The target was an AP2 domain-containing protein from Bacillaceae, or possibly one domain of it: MTSNLYQAKAGDGFKMTGMNRRNSFFSTPKEAVSEALALKEKMDKRYENGIEWDYNGKMTGSTNKMKILRGYLNGDRESVAFYLQIVTVKNQKEKVSVVSPKKPKTVSSKDKEVLNKVIKLLK

The starting binder was a nanobody (VHH): QLQLVESGGGLVQAGGSMRLSCAASGTISNFIVGWHRQAPGKQRELVAKILGRYPDYDDSVKGRFTISRDNTKNTVYLQMNSLKVEDTAVYYCAALGRREGPQEYWGQGTQVTVSS

Modelled complex:
Amino acid sequence: MTSNLYQAKAGDGFKMTGMNRRNSFFSTPKEAVSEALALKEKMDKRYENGIEWDYNGKMTGSTNKMKILRGYLNGDRESVAFYLQIVTVKNQKEKVSVVSPKKPKTVSSKDKEVLNKVIKLLK
Amino acid sequence: QLQLVESGGGLVQAGGSMRLSCAASGTISNFIVGWHRQAPGKQRELVAKILGRYPDYDDSVKGRFTISRDNTKNTVYLQMNSLKVEDTAVYYCAALGRREGPQEYWGQGTQVTVSS
Repeated sequence: MTSNLYQAKAGDGFKMTGMNRRNSFFSTPKEAVSEALALKEKMDKRYENGIEWDYNGKMTGSTNKMKILRGYLNGDRESVAFYLQIVTVKNQKEKVSVVSPKKPKTVSSKDKEVLNKVIKLLK
Repeated sequence: QLQLVESGGGLVQAGGSMRLSCAASGTISNFIVGWHRQAPGKQRELVAKILGRYPDYDDSVKGRFTISRDNTKNTVYLQMNSLKVEDTAVYYCAALGRREGPQEYWGQGTQVTVSS
């Protein structure tokens, strides 16, 4: 009966409120990846599609805080890395909103590959 | 080792304006640079950041504060307008980069006091 909850985050190394929906949790990894892809879409618009996402890169971090995709402004790998992250929350007991994810307007085939990898890794 | 030195803080009346400067000892063109602030008894919070030509702001300062950078001077500025008493804090400059591995540098801070 115990199940994990998931959060989606997008970032660039600095913490800013508004890069995720605070206190919003998802019941499945698929939902969290959908939210992360919606955050990615928001970042892509903010940076005028100048973020080059590295779909061939490895997923890194712990399974509890997994960075699932990295991107670089204008492909500059010596600058900060943008990232999407899935946070797994075990045994969360109180005062959380389990919600439906936001959906991106489009999902590329490369984005679907990221989704499939995350689901496989988080089974 | 990159050094960051903040300047421009001081005392200002509510409704007033002030500009902070963050001078870097070396090239910061490939860094994301941010201003943080810490009021007494509160956690340090990010106020504004800039990467390339793309600024971003906390909602509490949006429309009042403007971050900018001059890469020829290795300097980042924070223009603060319509200042409020709740903007009173120590303001810190920080730079984050990845050249030769992950890098994070902080200045010593500059006090901003807004009087009513």

Residues are numbered sequentially along each chain, not by an antibody scheme. All structures and binding outcomes here came from computational prediction rather than measurement.

The site on the target had three parts. A loop from Asp12 to Met16 presented Phe14 to all three of the binder's CDR loops and to its framework residues His36 and Leu46. Arg46 and Tyr47, in a helix, and the adjoining Glu48 faced CDR2, as did the strand residues Leu73 and Phe82. Another loop, from Asp76 to Val80, lay against CDR1 and CDR3.

Each design was made from, and compared with, the best one so far, called the template.

## Design 1: Gly34Asp

The binder's Gly34, in CDR1, only grazed the target's Phe14. When Gly34Asp was introduced, the predicted complex was weaker, and the template stayed as it was. The variant could not be placed reliably, so its contacts were unknown. A charged side chain probably fitted poorly so close to a hydrophobic ring.

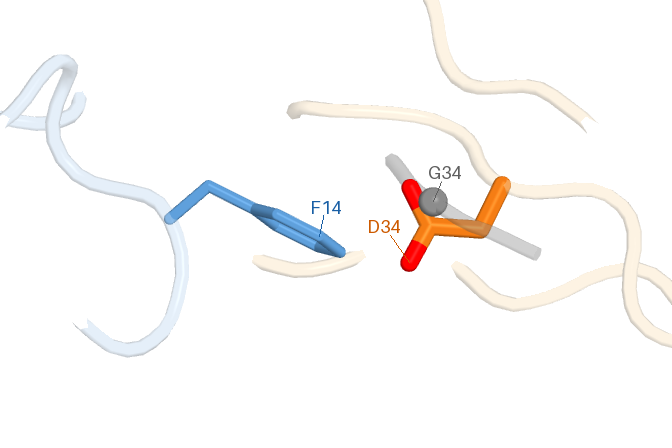
Gly34Asp near the target's Phe14, with the old side chain gray, the new one orange and target residues blue, as in all close-ups. Here and below, any dashes link polar atoms that lie close in one sampled model; the text counts only contacts that most of the models share.

## Design 2: Tyr54Ile

Tyr54, in CDR2, rested against the target's Tyr47, Glu48 and Leu73 and hydrogen-bonded to Glu48. Should the binder carry Tyr54Ile, the prediction ran, its affinity would fall. No dependable binding geometry emerged. Isoleucine is hydrophobic but lacks both the broad ring and the hydroxyl, and either loss may have mattered.

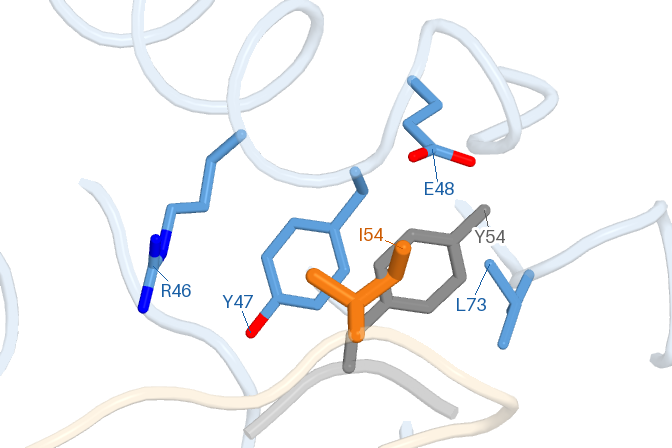
Tyr54Ile with the target's Arg46, Tyr47, Glu48 and Leu73.

## Design 3: Glu104Phe

Glu104, in CDR3, had no consistent contact with the target. Given Glu104Phe, the model expected improved binding, and this design became the template. The new ring packed against the target's Phe14. The gain likely came from replacing a charge with a nonpolar surface that helped bury that aromatic side chain.

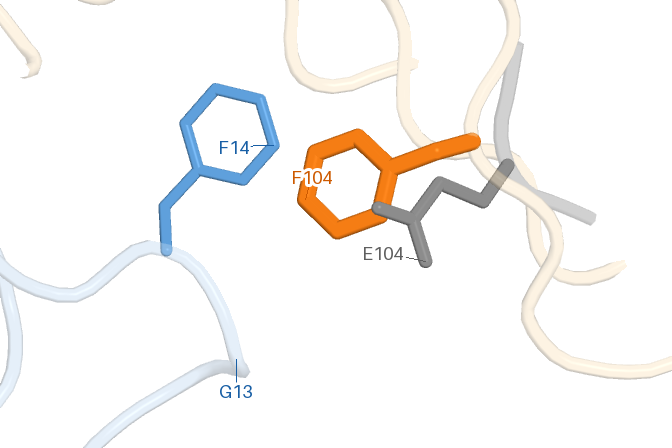
Glu104Phe with the target's Gly13 and Phe14.

## Design 4: Arg53Lys

Arg53, in CDR2, formed a salt bridge with the target's Glu48. According to the prediction, Arg53Lys left the binder about as good at holding the target, so the template kept arginine. Lysine made the same bridge, suggesting that positive charge mattered more here than the shape of the group carrying it.

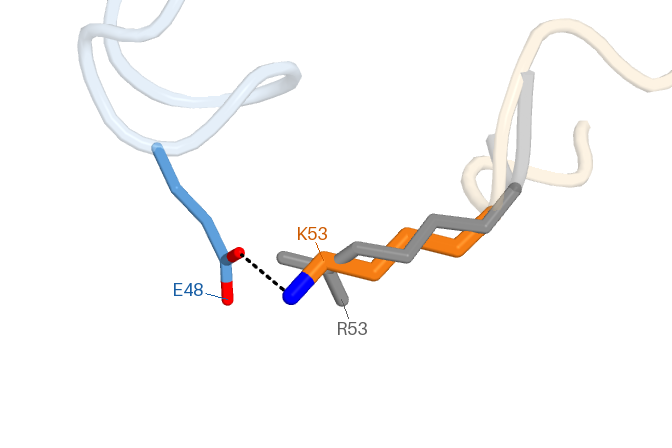
Arg53Lys with the target's Glu48.

## Design 5: Asp56Leu

Asp56, also in CDR2, was salt-bridged to Arg46 in the target's helix. The complex bearing Asp56Leu was predicted to be looser than the template's. Leucine still touched Arg46 but could not pair with its charge, and simple packing apparently did not make up for the lost bridge.

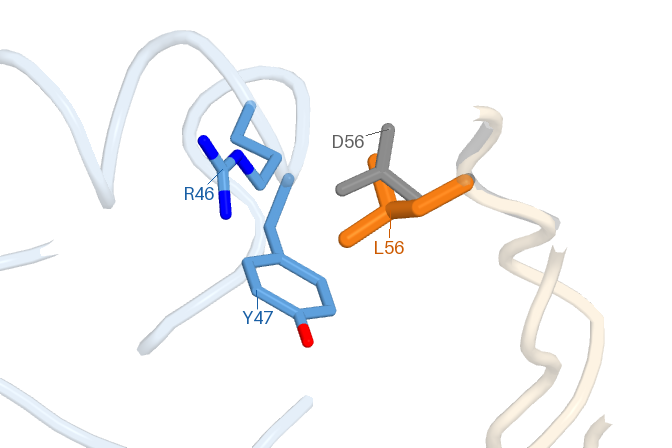
Asp56Leu with the target's Arg46 and Tyr47, the old binder superimposed on the new pose.

## Design 6: Arg99Trp

Arg99, in CDR3, made a salt bridge with the target's Glu78. The Arg99Trp change hurt predicted binding. Tryptophan lay against the target's Lys67, Arg70, Ala81, Phe82 and Tyr83, but the bridge was gone, and the binder's Arg98 lost its contact with the target's Val80. Accommodating the bulky ring may have shifted CDR3, costing more than the wider contact returned.

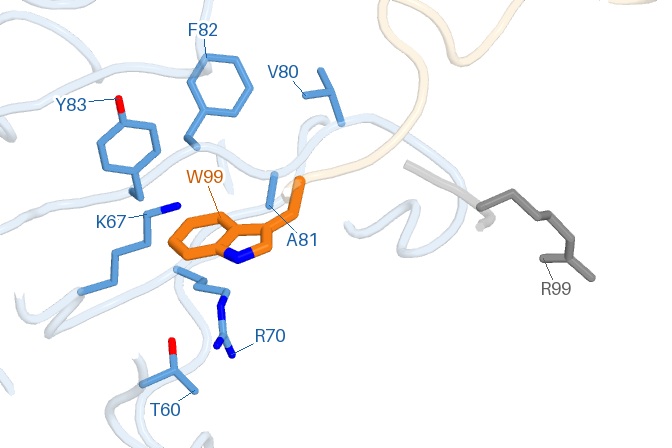
Arg99Trp with the target's Lys67, Arg70 and Val80 to Tyr83, the old binder superimposed on the new pose.

## Design 7: Tyr54Thr

This change put a small polar residue in place of the CDR2 ring that met the target's Tyr47, Glu48 and Leu73. When Tyr54Thr was introduced, the modelled complex was far weaker. Its arrangement was uncertain. Threonine has a hydroxyl, but probably held it too near the backbone to reach where tyrosine's did, while offering little packing surface.

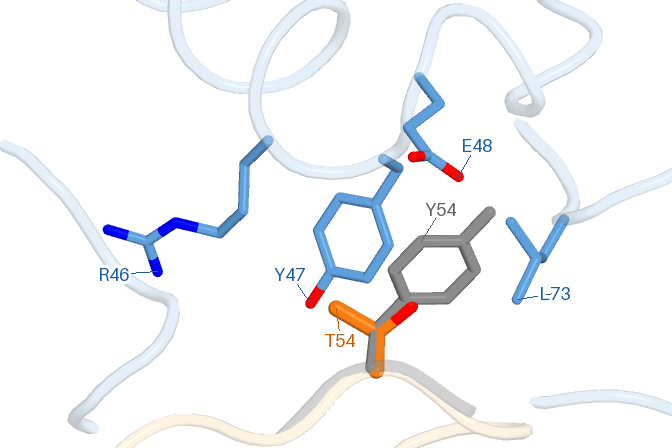
Tyr54Thr overlaid on the template's pose, with the target's Arg46, Tyr47, Glu48 and Leu73.

## Design 8: Tyr54Arg

Here a positive charge replaced the binder's tyrosine that hydrogen-bonded to the target's acidic Glu48. With the binder carrying Tyr54Arg, affinity was expected to fall sharply. The prediction gave no trustworthy placement. Whatever attraction Glu48 offered, a flexible, charged chain was probably a poor substitute for the ring, and the target's nearby Arg46 may have repelled it.

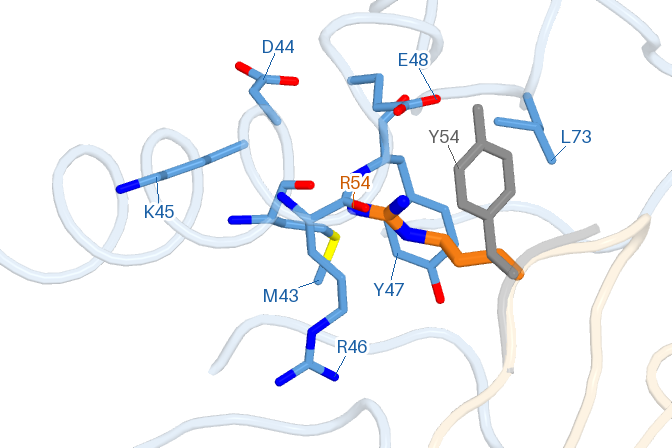
Tyr54Arg overlaid on the template's pose, with the target's Met43 to Glu48 and Leu73.

## Design 9: Ile32Phe + Leu96Phe

Ile32, in CDR1, touched the target's Asp12, Phe14 and Val80, while Leu96, in CDR3, touched its Gly13, Phe14 and Val80. Given Ile32Phe + Leu96Phe, the model expected diminished binding. Phe32 kept the same partners, and Phe96 lost only Gly13. The larger rings may have crowded the space around Phe14 and Val80, though neither change could be blamed individually.

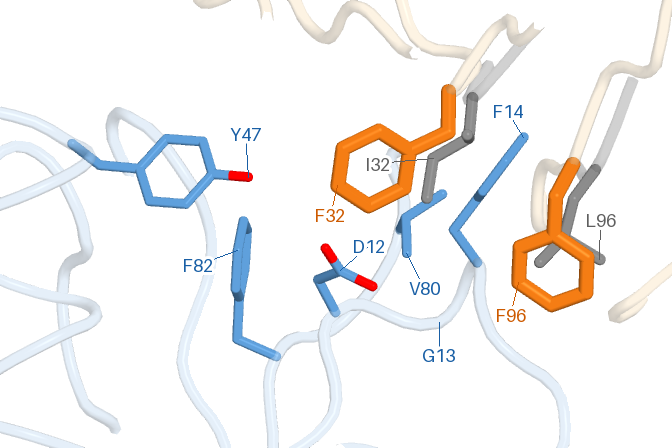
Ile32Phe + Leu96Phe with the target's Asp12, Gly13, Phe14, Tyr47, Val80 and Phe82.

## Design 10: Leu96Thr

The binder's Leu96 spanned both target loops, meeting Gly13 and Phe14 in one and Val80 in the other. According to the prediction, Leu96Thr made the binder worse at holding the target. The new contacts could not be established, but shorter, more polar threonine plausibly filled this hydrophobic spot less well.

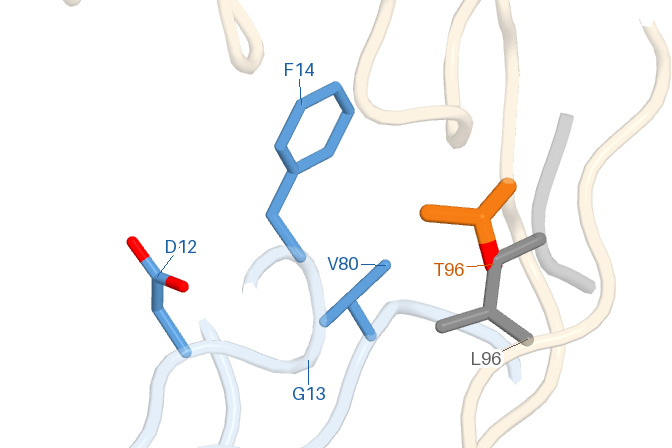
Leu96Thr with the target's Asp12, Gly13, Phe14 and Val80.

## Design 11: Tyr54Asn

An amide replaced the binder's aromatic side chain beside the target's Tyr47, Glu48 and Leu73. The complex bearing Tyr54Asn was computed to be much looser than the template's. No reliable structure resulted. Asparagine can donate hydrogen bonds but, like threonine, presumably lacked the reach and nonpolar surface this position needed.

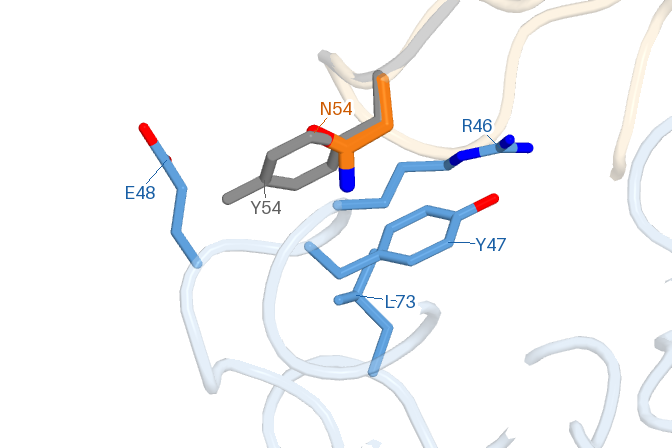
Tyr54Asn overlaid on the template's pose, with the target's Arg46, Tyr47, Glu48 and Leu73.

## Design 12: Tyr57Asp + Leu96Gln

Tyr57, in CDR2, just brushed the target's Met16, while the binder's Leu96 sat against the target's Gly13, Phe14 and Val80. The Tyr57Asp + Leu96Gln changes hurt predicted binding badly. The model could not settle on where this binder sat. A polar residue at 96 may again have suited its hydrophobic neighbours poorly, but trading a ring for a charge at 57 could also have contributed.

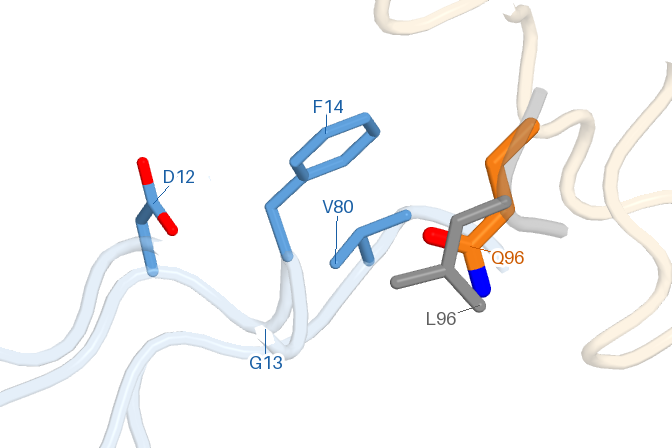
Leu96Gln with the target's Asp12, Gly13, Phe14 and Val80.

## Design 13: Ile32Gly + Phe104Met

The binder's Ile32 contacted the target's Asp12, Phe14 and Val80, and its Phe104 also leaned on Phe14. When Ile32Gly + Phe104Met was introduced, the predicted complex was far tighter, and both changes entered the template.

Gly32 only skimmed Phe14 and Val80, while Met104 kept the packing against Phe14. The binder's Leu51 left the target's Leu73 and gained contact with Asp12 and Phe14. Removing the side chain at 32 may have let that target loop settle against Leu51, and flexible methionine may have fitted the ring better. Because the changes came together, their shares of the gain were unknown.

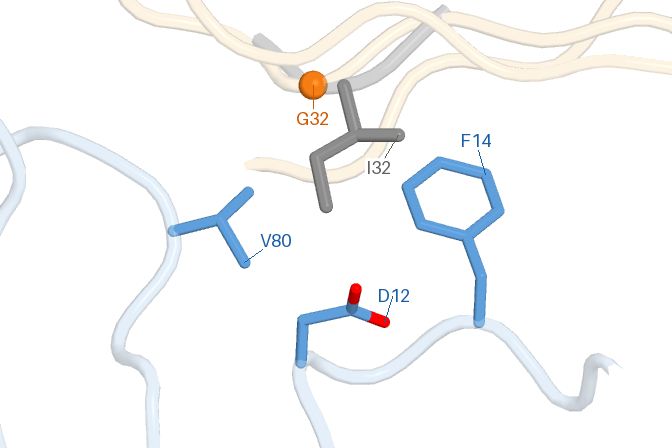
Ile32Gly with the target's Asp12, Phe14 and Val80.

## Design 14: Lys49Asn

Lys49, in CDR2, formed a salt bridge with the target's Asp12 and lay against its Phe14. Should the binder carry Lys49Asn, the model indicated, its affinity would drop steeply. Asparagine still touched Phe14 and hydrogen-bonded to Asp12, and the binder's Asp56 gained packing against the target's Arg46. A neutral hydrogen bond seemingly could not replace the charge pair.

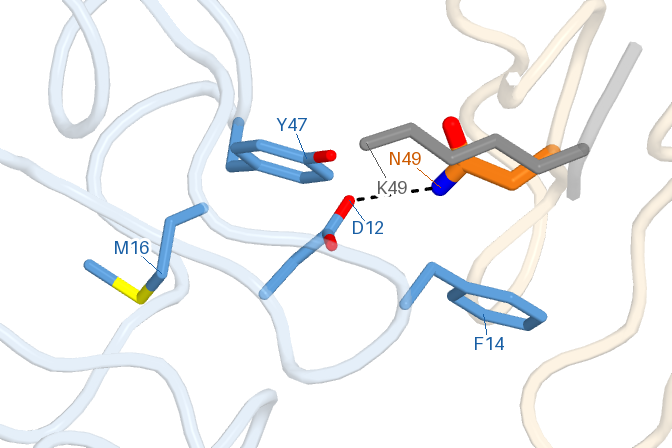
Lys49Asn with the target's Asp12, Phe14, Met16 and Tyr47.

## Design 15: Arg98Asn

Arg98, in CDR3, hydrogen-bonded to the target's backbone at Arg77 and Ser79, ran along Glu78 to Ala81, and lay close to the target's positively charged Arg70. Given Arg98Asn, the model expected improved binding, and the change joined the template. Asparagine kept the bond to Arg77 and packed against Glu78, with which it also formed a backbone-to-backbone hydrogen bond. Relief of charge repulsion and the backbone pairing probably outweighed the lost contacts.

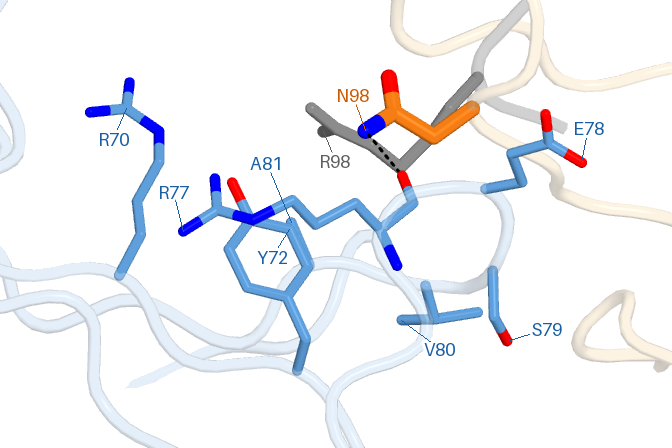
Arg98Asn with the target's Arg70, Tyr72 and Arg77 to Ala81.

## Design 16: Arg53Lys

In the updated template, the binder's Arg53 still paired with the target's Glu48. According to the prediction, Arg53Lys made the binder neither clearly better nor worse at holding the target, and arginine stayed. Lysine again preserved the salt bridge, so either positive residue appeared to serve.

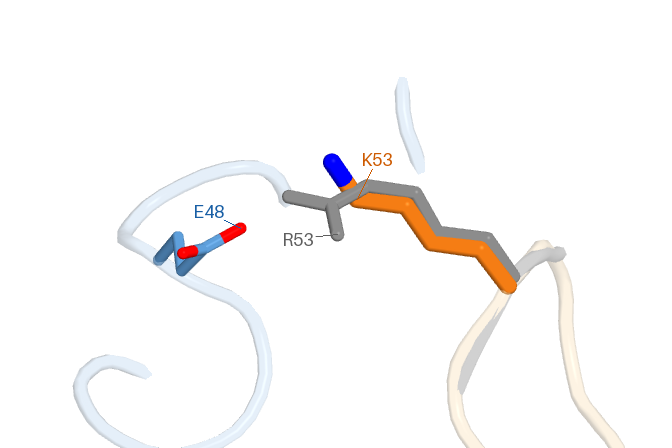
Arg53Lys beside the target's Glu48.

## What this target wanted from a binder

The best overall was design 15, which differed from the start by Ile32Gly + Arg98Asn + Glu104Met and was predicted to bind far better, with a confidently modelled interface.

Its sequence was: QLQLVESGGGLVQAGGSMRLSCAASGTISNFGVGWHRQAPGKQRELVAKILGRYPDYDDSVKGRFTISRDNTKNTVYLQMNSLKVEDTAVYYCAALGNREGPQMYWGQGTQVTVSS

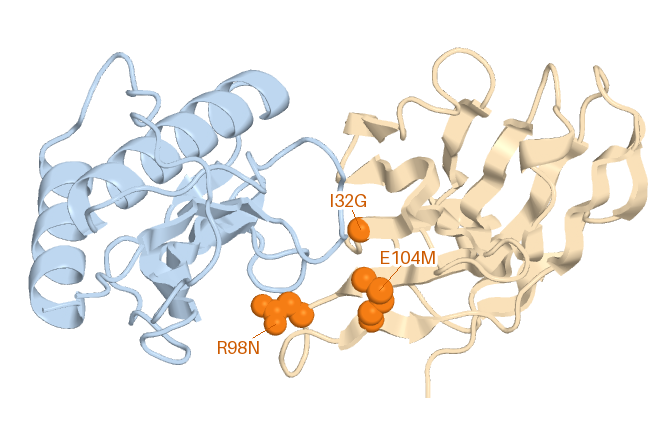
The whole final complex, with the target pale blue, the binder pale orange and the side chains that differ from the start as orange spheres.

The predictions favored a close, largely nonpolar surround for the target's Phe14, supplied by the binder's His36, Leu46, Leu51, Leu96 and Met104, although the first three were never varied. Position 104 did better with a hydrophobic residue than with glutamate, and the best combination paired methionine there with glycine at 32. Aspartate at 34, polar residues at 96, and phenylalanines at 32 and 96 together all appeared in poorer designs.

In CDR2, the predictions favored complementary charges: Lys49 for the target's Asp12, arginine or lysine at 53 for its Glu48, and Asp56 for its Arg46. Position 54 called for tyrosine, with its ring and hydroxyl. Isoleucine fell short there, and polar or charged replacements fell far short.

In CDR3, they favored a small neutral residue, asparagine, at 98 against the target's backbone at Arg77 and Glu78, and arginine over tryptophan at 99. They argued against placing a positive charge near the target's Arg70, and against giving up a salt bridge for packing or a neutral hydrogen bond.